Researcher: The target is a DUF6894 domain-containing protein from Tardiphaga: MPRFHFPIVDGTKLDDLIGVELRNEEQAKKQAELIAHQLALIQASKDARNVVVIDEDGDEVHKVPF

The starting nanobody, numbered sequentially along its chain, is: QVKLEESGGGLVQAGRSLRLSCAASEHLSSLLSMGWFRQAPGKERESVAVILIQQGYPSYADSVKGRFTISRDNAKKTLYLQMNSLKPEDTAVYYCAAGRYGYPEYDSWGQGTQVTVSS

Modeller: Every binding verdict here comes from computed structures; neither the structures nor the outcomes are measured.

Researcher: Binder L52 in CDR2 rests against target I8, I35 and L39, while Y103 in CDR3 grazes target L34 and Q38. Would you expect L52→F + Y103→I to loosen the hold?

Modeller: No, the predicted hold is about the same. F52 keeps those hydrophobic partners and adds target Q38, while I103 stays peripheral. There seems to be room for a ring at 52. The starting design remains the reference.

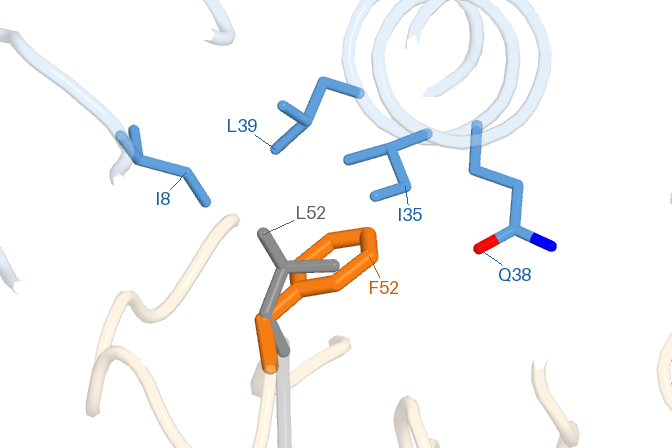
L52→F beside target I8, I35, Q38 and L39, with the old side chain gray, the new one orange and target residues blue. The close-ups each come from a single predicted structure, whose polar contacts are dashed; the text counts only contacts that most of the models share.

Researcher: L32 in CDR1 touches target I35, and V50 and Q54 in CDR2 touch target I42 and I18, respectively. How does L32→N + V50→I + Q54→M compare with the reference?

Modeller: It is predicted to underperform, with no dependable binding pose. Polar asparagine may suit target I35 poorly, though any of the replacements could be responsible.

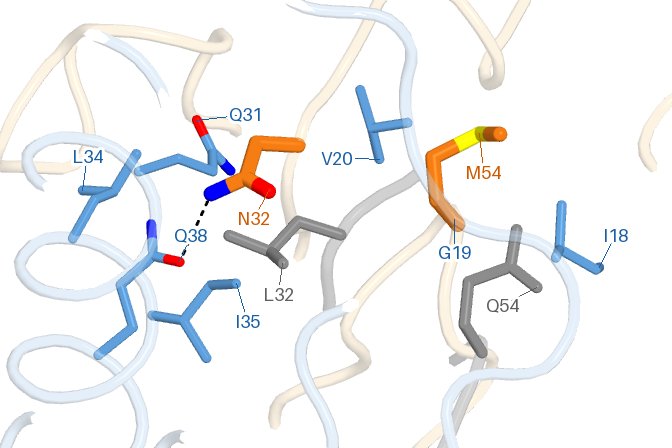
L32→N and Q54→M near target I18, V20, Q31 and I35.

Researcher: Binder L32, Q54 and S59 meet target I35, I18 and I42, respectively. Does L32→G + Q54→S + S59→G bring stronger binding?

Modeller: No, predicted binding weakens, and the pose is uncertain. Each side chain shrinks, plausibly leaving those isoleucines less covered.

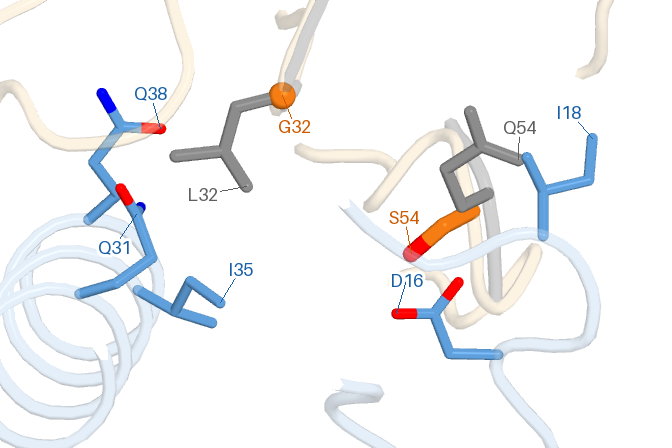
Q54→S and L32→G, laid onto the earlier pose, near target D16, I18 and I35.

Researcher: In CDR2, Q55 hydrogen-bonds to the target's F6 backbone and touches its I8 and D16. Y57 lies against target I8, L14, L39 and F66 and hydrogen-bonds to D10. Does Q55→T + Y57→F leave binding intact?

Modeller: No, it probably impairs predicted binding. No reliable pose emerges. Phenylalanine lacks tyrosine's hydroxyl and threonine is shorter than glutamine, so both hydrogen bonds may be at risk.

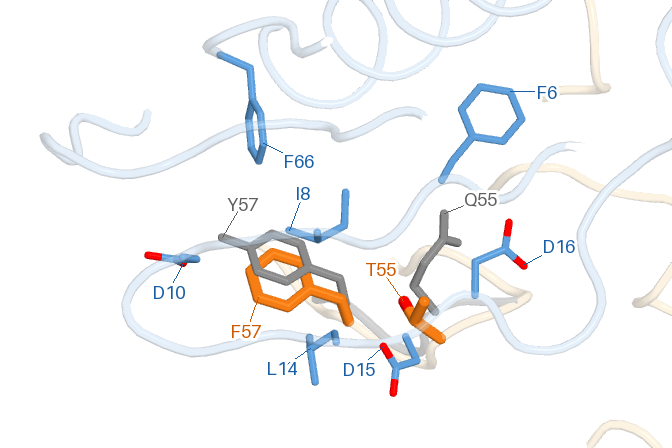
Y57→F and Q55→T, laid onto the earlier pose, near target F6, I8, D10 and L14.

Researcher: Q54 touches target I18, Y57 bonds to target D10, and G99 in CDR3 brushes target Q38. Is binding better after Q54→G + Y57→F + G99→L, or not?

Modeller: It's predicted to be worse, with no settled placement. Losing the hydroxyl at 57 is again a suspect, but it isn't tested alone.

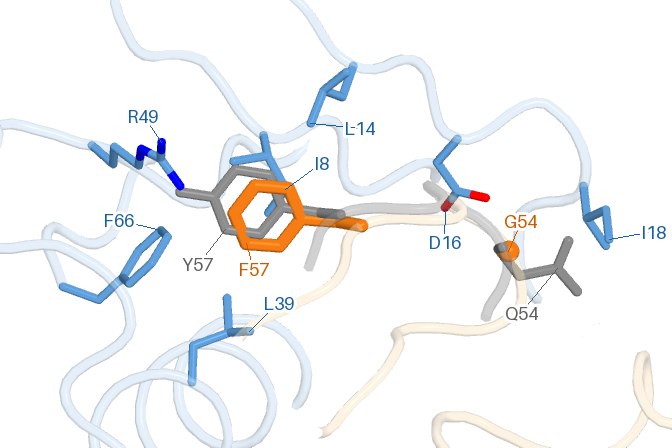
Y57→F and Q54→G near target I8, L14, I18 and F66.

Researcher: L52 sits against target I8, I35 and L39, and G99 skims target Q38. Would you expect L52→F + G99→K to loosen the hold?

Modeller: Yes, it loosens in the prediction, and the pose becomes unreliable. F52 is tolerated in the first mutant, so suspicion falls on lysine, whose long, charged side chain may fit poorly at 99.

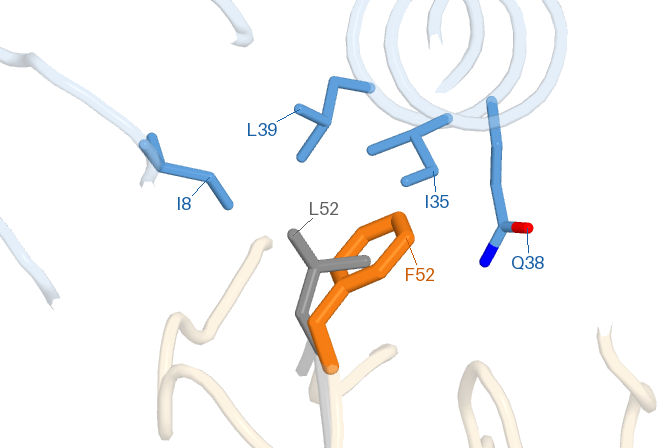
L52→F beside target I8, I35, Q38 and L39.

Researcher: Q54 touches target I18, Q55 bonds to the target's F6 backbone, and Y106 in CDR3 leans on target Q38. Evaluate Q54→M + Q55→I + Y106→H.

Modeller: It is expected to underperform the reference. Isoleucine's side chain cannot hydrogen-bond and histidine offers a smaller ring, but without a trustworthy pose the cause stays open.

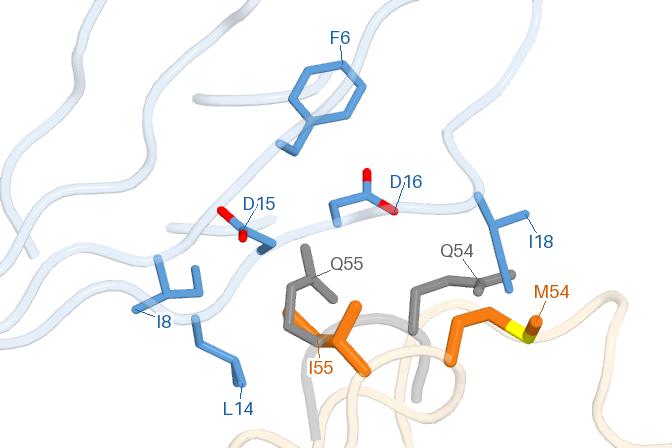
Q55→I and Q54→M near target F6, I8, D16 and I18.

Researcher: L52 contacts target I8, I35 and L39, and S59 in CDR2 contacts target I42. Does L52→F + S59→T strengthen binding?

Modeller: No, modelled binding roughly matches the reference. F52 adds target Q38 and T59 adds target Q43, while framework S47 loses target I42. Extra contacts need not mean a better fit.

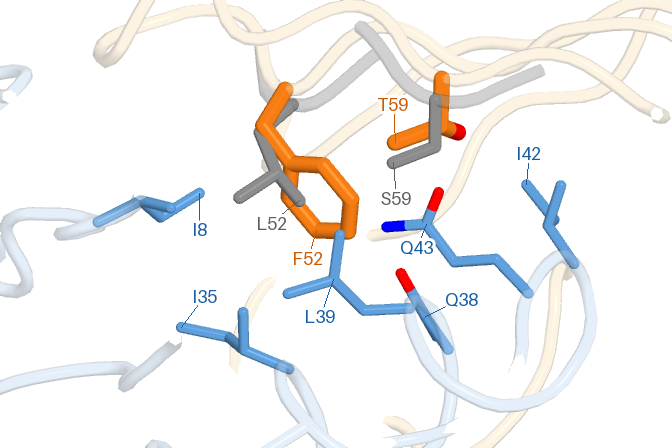
L52→F and S59→T near target I35, L39, I42 and Q43.

Researcher: Y57 covers target I8, L14, L39 and F66 and bonds to D10. In CDR3, P104 and E105 only skim the target helix around Q38. Does Y57→I + P104→G + E105→Y leave binding intact?

Modeller: No, predicted binding suffers, and no convincing pose appears. Position 57 loses both ring and hydroxyl, and swapping proline for glycine may also make CDR3 floppier.

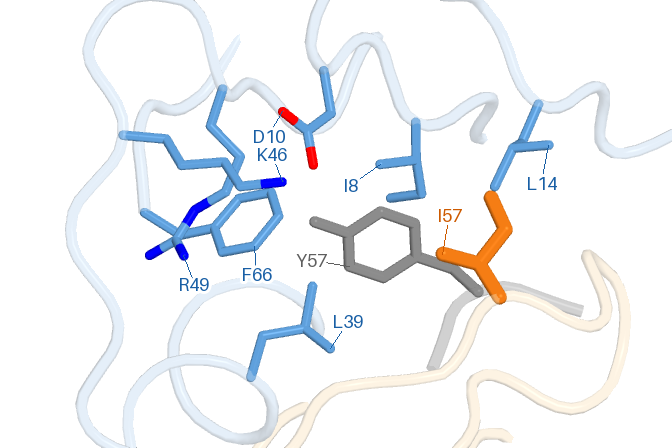
Y57→I, laid onto the earlier pose, near target I8, D10, L14 and F66.

Researcher: S29 in CDR1 has no steady partner, L32 touches target I35, and Q54 touches target I18. Is binding better after S29→L + L32→M + Q54→R, or not?

Modeller: Better, yes, by prediction. L29 reaches target I18, and M32 keeps I35. R54 lies along target I18, G19 and V20 and forms a salt bridge with D16. Binder Y101 also gains target F6. Charge pairing and added hydrophobic cover plausibly both help. This mutant becomes the reference.

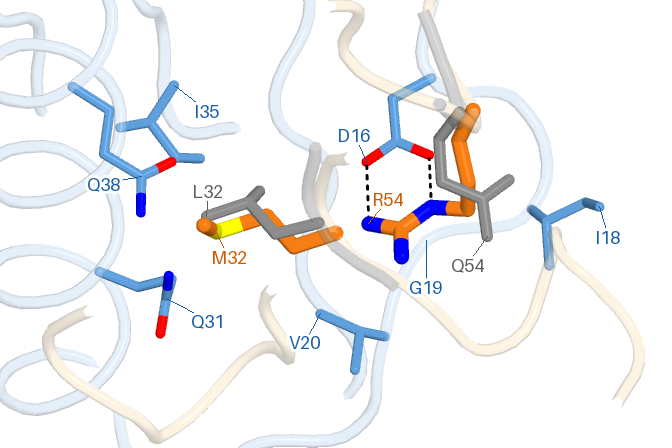
Q54→R and L32→M near target D16, I18, V20 and I35.

Researcher: Q55 bonds to the target's F6 backbone. S59 now touches target I42 and hydrogen-bonds to Q43, and Y103 grazes target Q31 and L34. Would you expect Q55→M + S59→T + Y103→G to loosen the hold?

Modeller: No, the computed hold is about unchanged. M55 gives up its hydrogen bond but lies against target I8, L14, D15 and D16. T59 bonds to the target's L39 backbone, and G103 stays marginal. Binder S47 and V50 shift from target I42 to L41, and L29 loses target I18. Gains and losses seem to cancel, so the reference stays.

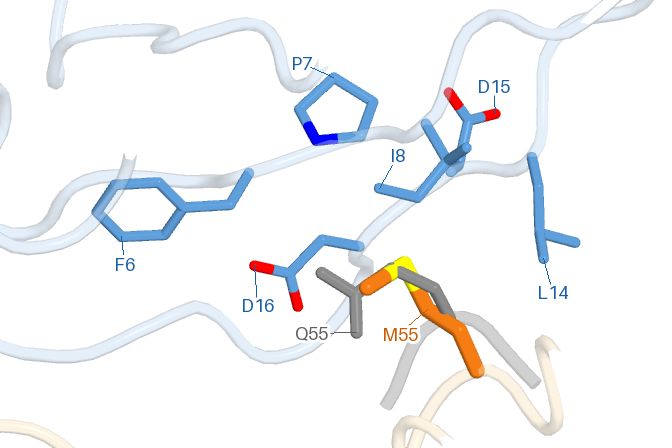
Q55→M near target F6, I8, L14, D15 and D16.

Researcher: S59 meets target I42 and Q43, and Y101 in CDR3 covers target F6, V20, Q31 and I35. Evaluate S59→L + Y101→P.

Modeller: It is predicted to outperform the reference and takes its place. L59 touches target L39, I42 and Q43, and the backbone of binder Y60 now bonds to Q43. P101 keeps only target V20, M32 gains target Q31, and Y57 loses target L39. Leucine may suit that hydrophobic helix face, and proline may stiffen CDR3, but their contributions aren't separated.

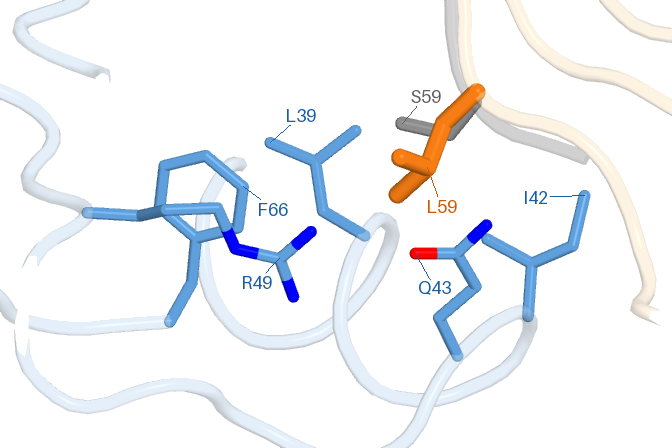
S59→L near target L39, I42, Q43 and F66.

Researcher: V50 rests on target I42, and P104 now rests on target L34. Does V50→F + P104→F bring stronger binding?

Modeller: No, modelled binding weakens. F50 spreads across target Q38, L39 and I42, F104 meets target K30 instead of L34, and target V20 passes from binder R54 to M32. The contacts don't clearly explain the decline; the rings may be too bulky.

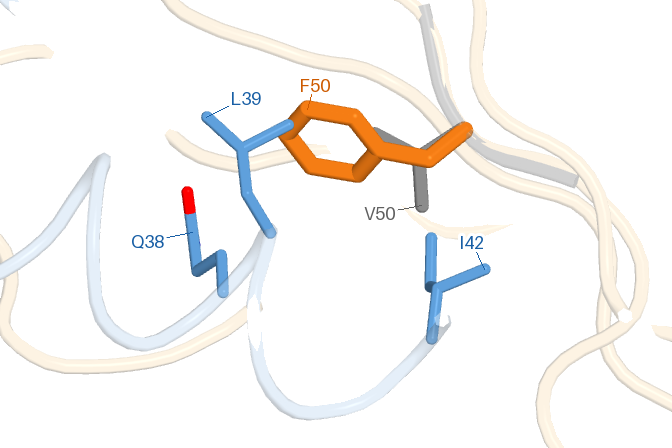
V50→F beside target Q38, L39 and I42.

Researcher: L52 touches target I8, I35 and L39, while Y103 brushes target Q31 and L34. Does L52→V + Y103→M leave binding intact?

Modeller: Yes, essentially untouched in the prediction. V52 keeps target I35 and L39 but loses I8, and M103 hardly engages. Small gains by Q55 and Y57 accompany losses by L29 and R54. Position 52 appears to accept hydrophobic side chains of various sizes. The reference stays.

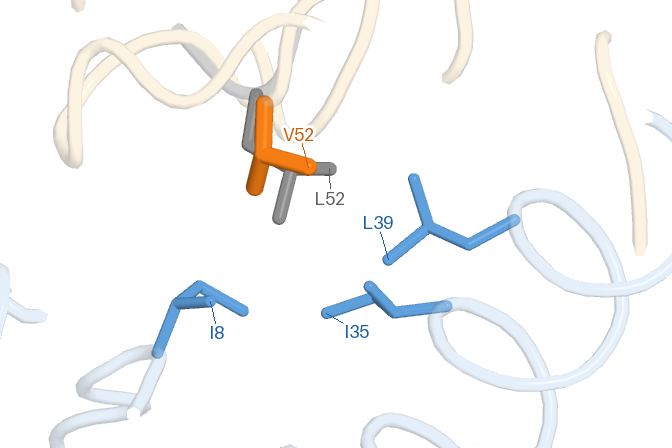
L52→V beside target I8, I35 and L39.

Researcher: Q55 and Y57 bond to the target's F6 backbone and D10, respectively, and Y106 leans on target Q38. Is binding better after Q55→N + Y57→W + Y106→F, or not?

Modeller: It's predicted to be far worse, with no credible pose. Even these conservative replacements alter geometry: asparagine has less reach, and tryptophan is bulkier, with its hydrogen-bond donor placed differently. Either might disturb the fit.

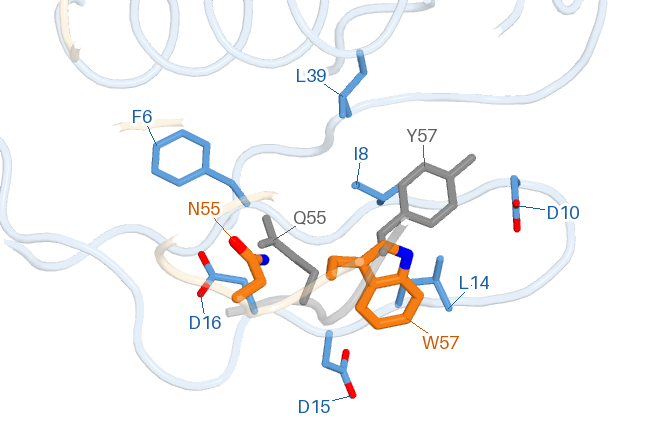
Y57→W and Q55→N near target F6, I8, D10 and L14.

Researcher: G99 now has no steady partner, and Y103 only grazes target Q31 and L34. Would you expect G99→I + Y103→S to loosen the hold?

Modeller: No, the predicted hold tightens. I99 settles against target L34, and the backbone of S103 hydrogen-bonds to target Q31. Target V20 passes from R54 to M32, and Y60 loses its bond to target Q43. CDR3 may now sit better against the helix. The earlier setback with leucine at 99 includes Y57→F, so it needn't argue against hydrophobic residues here. This is the new reference.

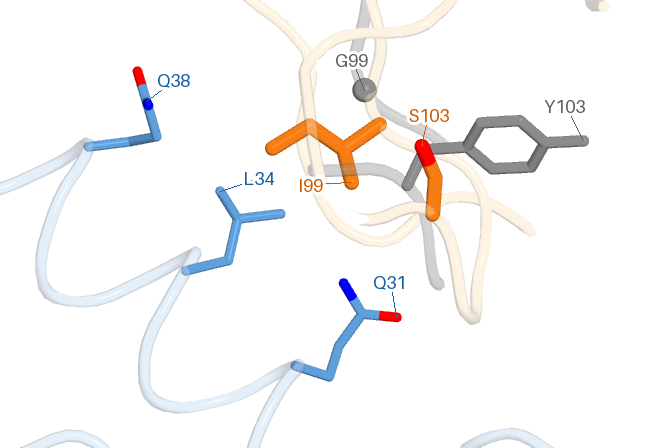
Y103→S and G99→I near target Q31, L34 and Q38.

Researcher: S33 in CDR1 currently has no steady contact, L52 touches target I8, I35 and L39, and R100 in CDR3 skims target Q31. Evaluate S33→T + L52→V + R100→G.

Modeller: It is expected to outperform the reference and is carried forward. T33 grazes target I35, V52 keeps I35 and L39, and G100 still skims Q31. Q55 gains target L14, and Y60 regains its backbone bond to target Q43. These modest changes don't clearly explain the improvement.

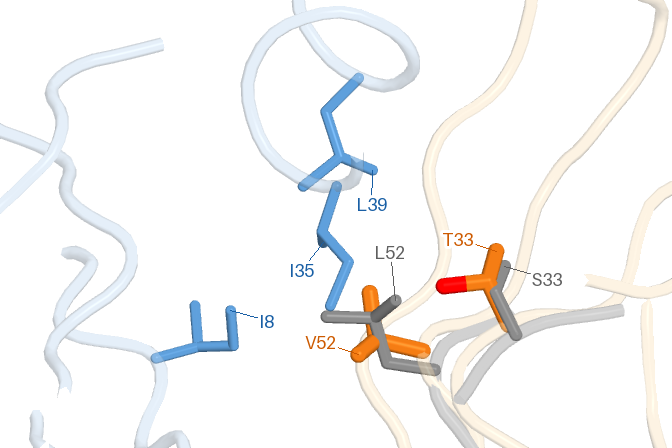
L52→V and S33→T near target I8, I35 and L39.

Researcher: L29 touches target I18, Y57 covers target I8, L14 and F66 while bonding to D10, and E105 brushes target L34. Does L29→Y + Y57→D + E105→V strengthen binding?

Modeller: No, predicted binding weakens greatly, and the pose is unresolved. Aspartate at 57 would remove hydrophobic cover and put a negative charge near target D10, a plausible cause, though not an isolated one.

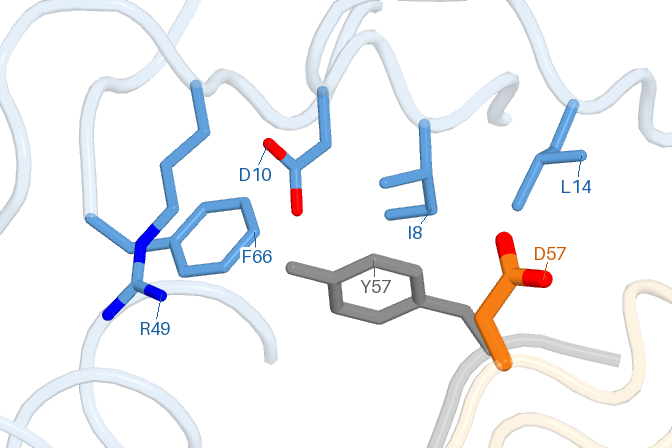
Y57→D, laid onto the earlier pose, near target I8, D10, L14 and F66.

Researcher: Y57 has those same partners, and the backbone of G102 in CDR3 bonds to target Q31. Does Y57→Q + G102→R leave binding intact?

Modeller: No, it severely impairs predicted binding, leaving no dependable pose. Glutamine can hydrogen-bond but lacks the broad ring, and arginine may crowd the close backbone approach at 102.

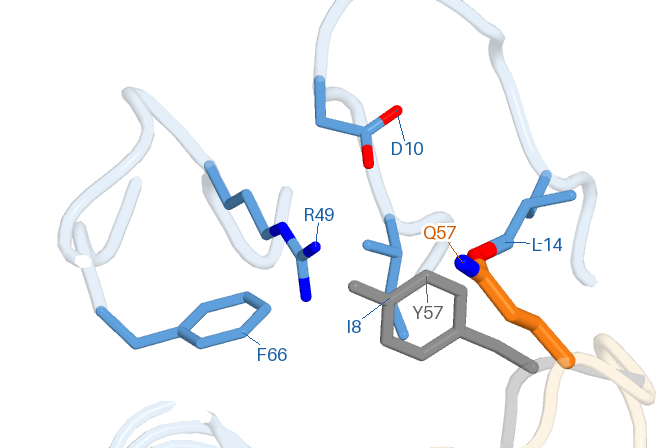
Y57→Q near target I8, D10, L14 and F66.

Researcher: Which design comes out best overall?

Modeller: The one carrying S29→L + L32→M + S33→T + L52→V + Q54→R + S59→L + G99→I + R100→G + Y101→P + Y103→S. It is predicted to bind far better than the start, with a confidently modelled interface. Its sequence is: QVKLEESGGGLVQAGRSLRLSCAASEHLLSLMTMGWFRQAPGKERESVAVIVIRQGYPLYADSVKGRFTISRDNAKKTLYLQMNSLKPEDTAVYYCAAIGPGSPEYDSWGQGTQVTVSS

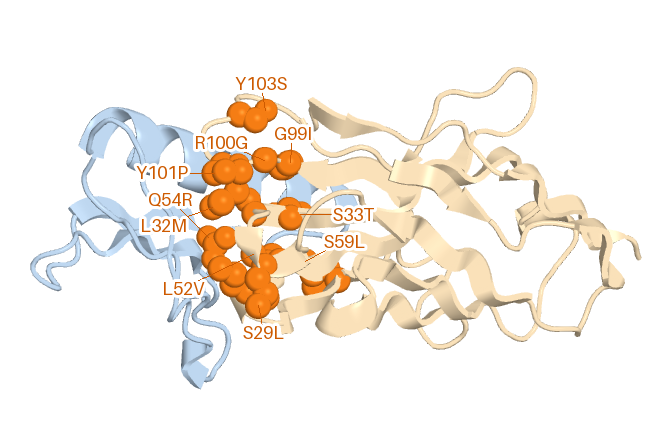
The whole final complex, with the target pale blue, the binder pale orange and side chains that differ from the start as orange spheres.

Researcher: What does this target want from a binder?

Modeller: The predictions favor hydrophobic cover with well-placed polar partners. In CDR2, that means tyrosine at 57, lying over target I8, L14 and F66 and bonding to D10, and arginine at 54, pairing with target D16. At 55, glutamine bonds to the target's F6 backbone, though similarly long methionine is tolerated.

They favor aliphatic side chains at binder 50, 52 and 59 against target I35, L39 and I42, and at 99 against target L34. In CDR1, leucine at 29 covers target I18, and methionine at 32 spans target F6, V20, Q31 and I35. In CDR3, compact residues from 100 to 103 may help the backbone bond to target Q31, while Y106 rests on target Q38.

Above all, the predictions discourage replacing Y57, since every mutant that does so fares worse. They also argue against asparagine or glycine at 32, long positive side chains at 99 or 102, and phenylalanines at 50 and 104 together. All these replacements come in combinations, so each individual preference remains an inference.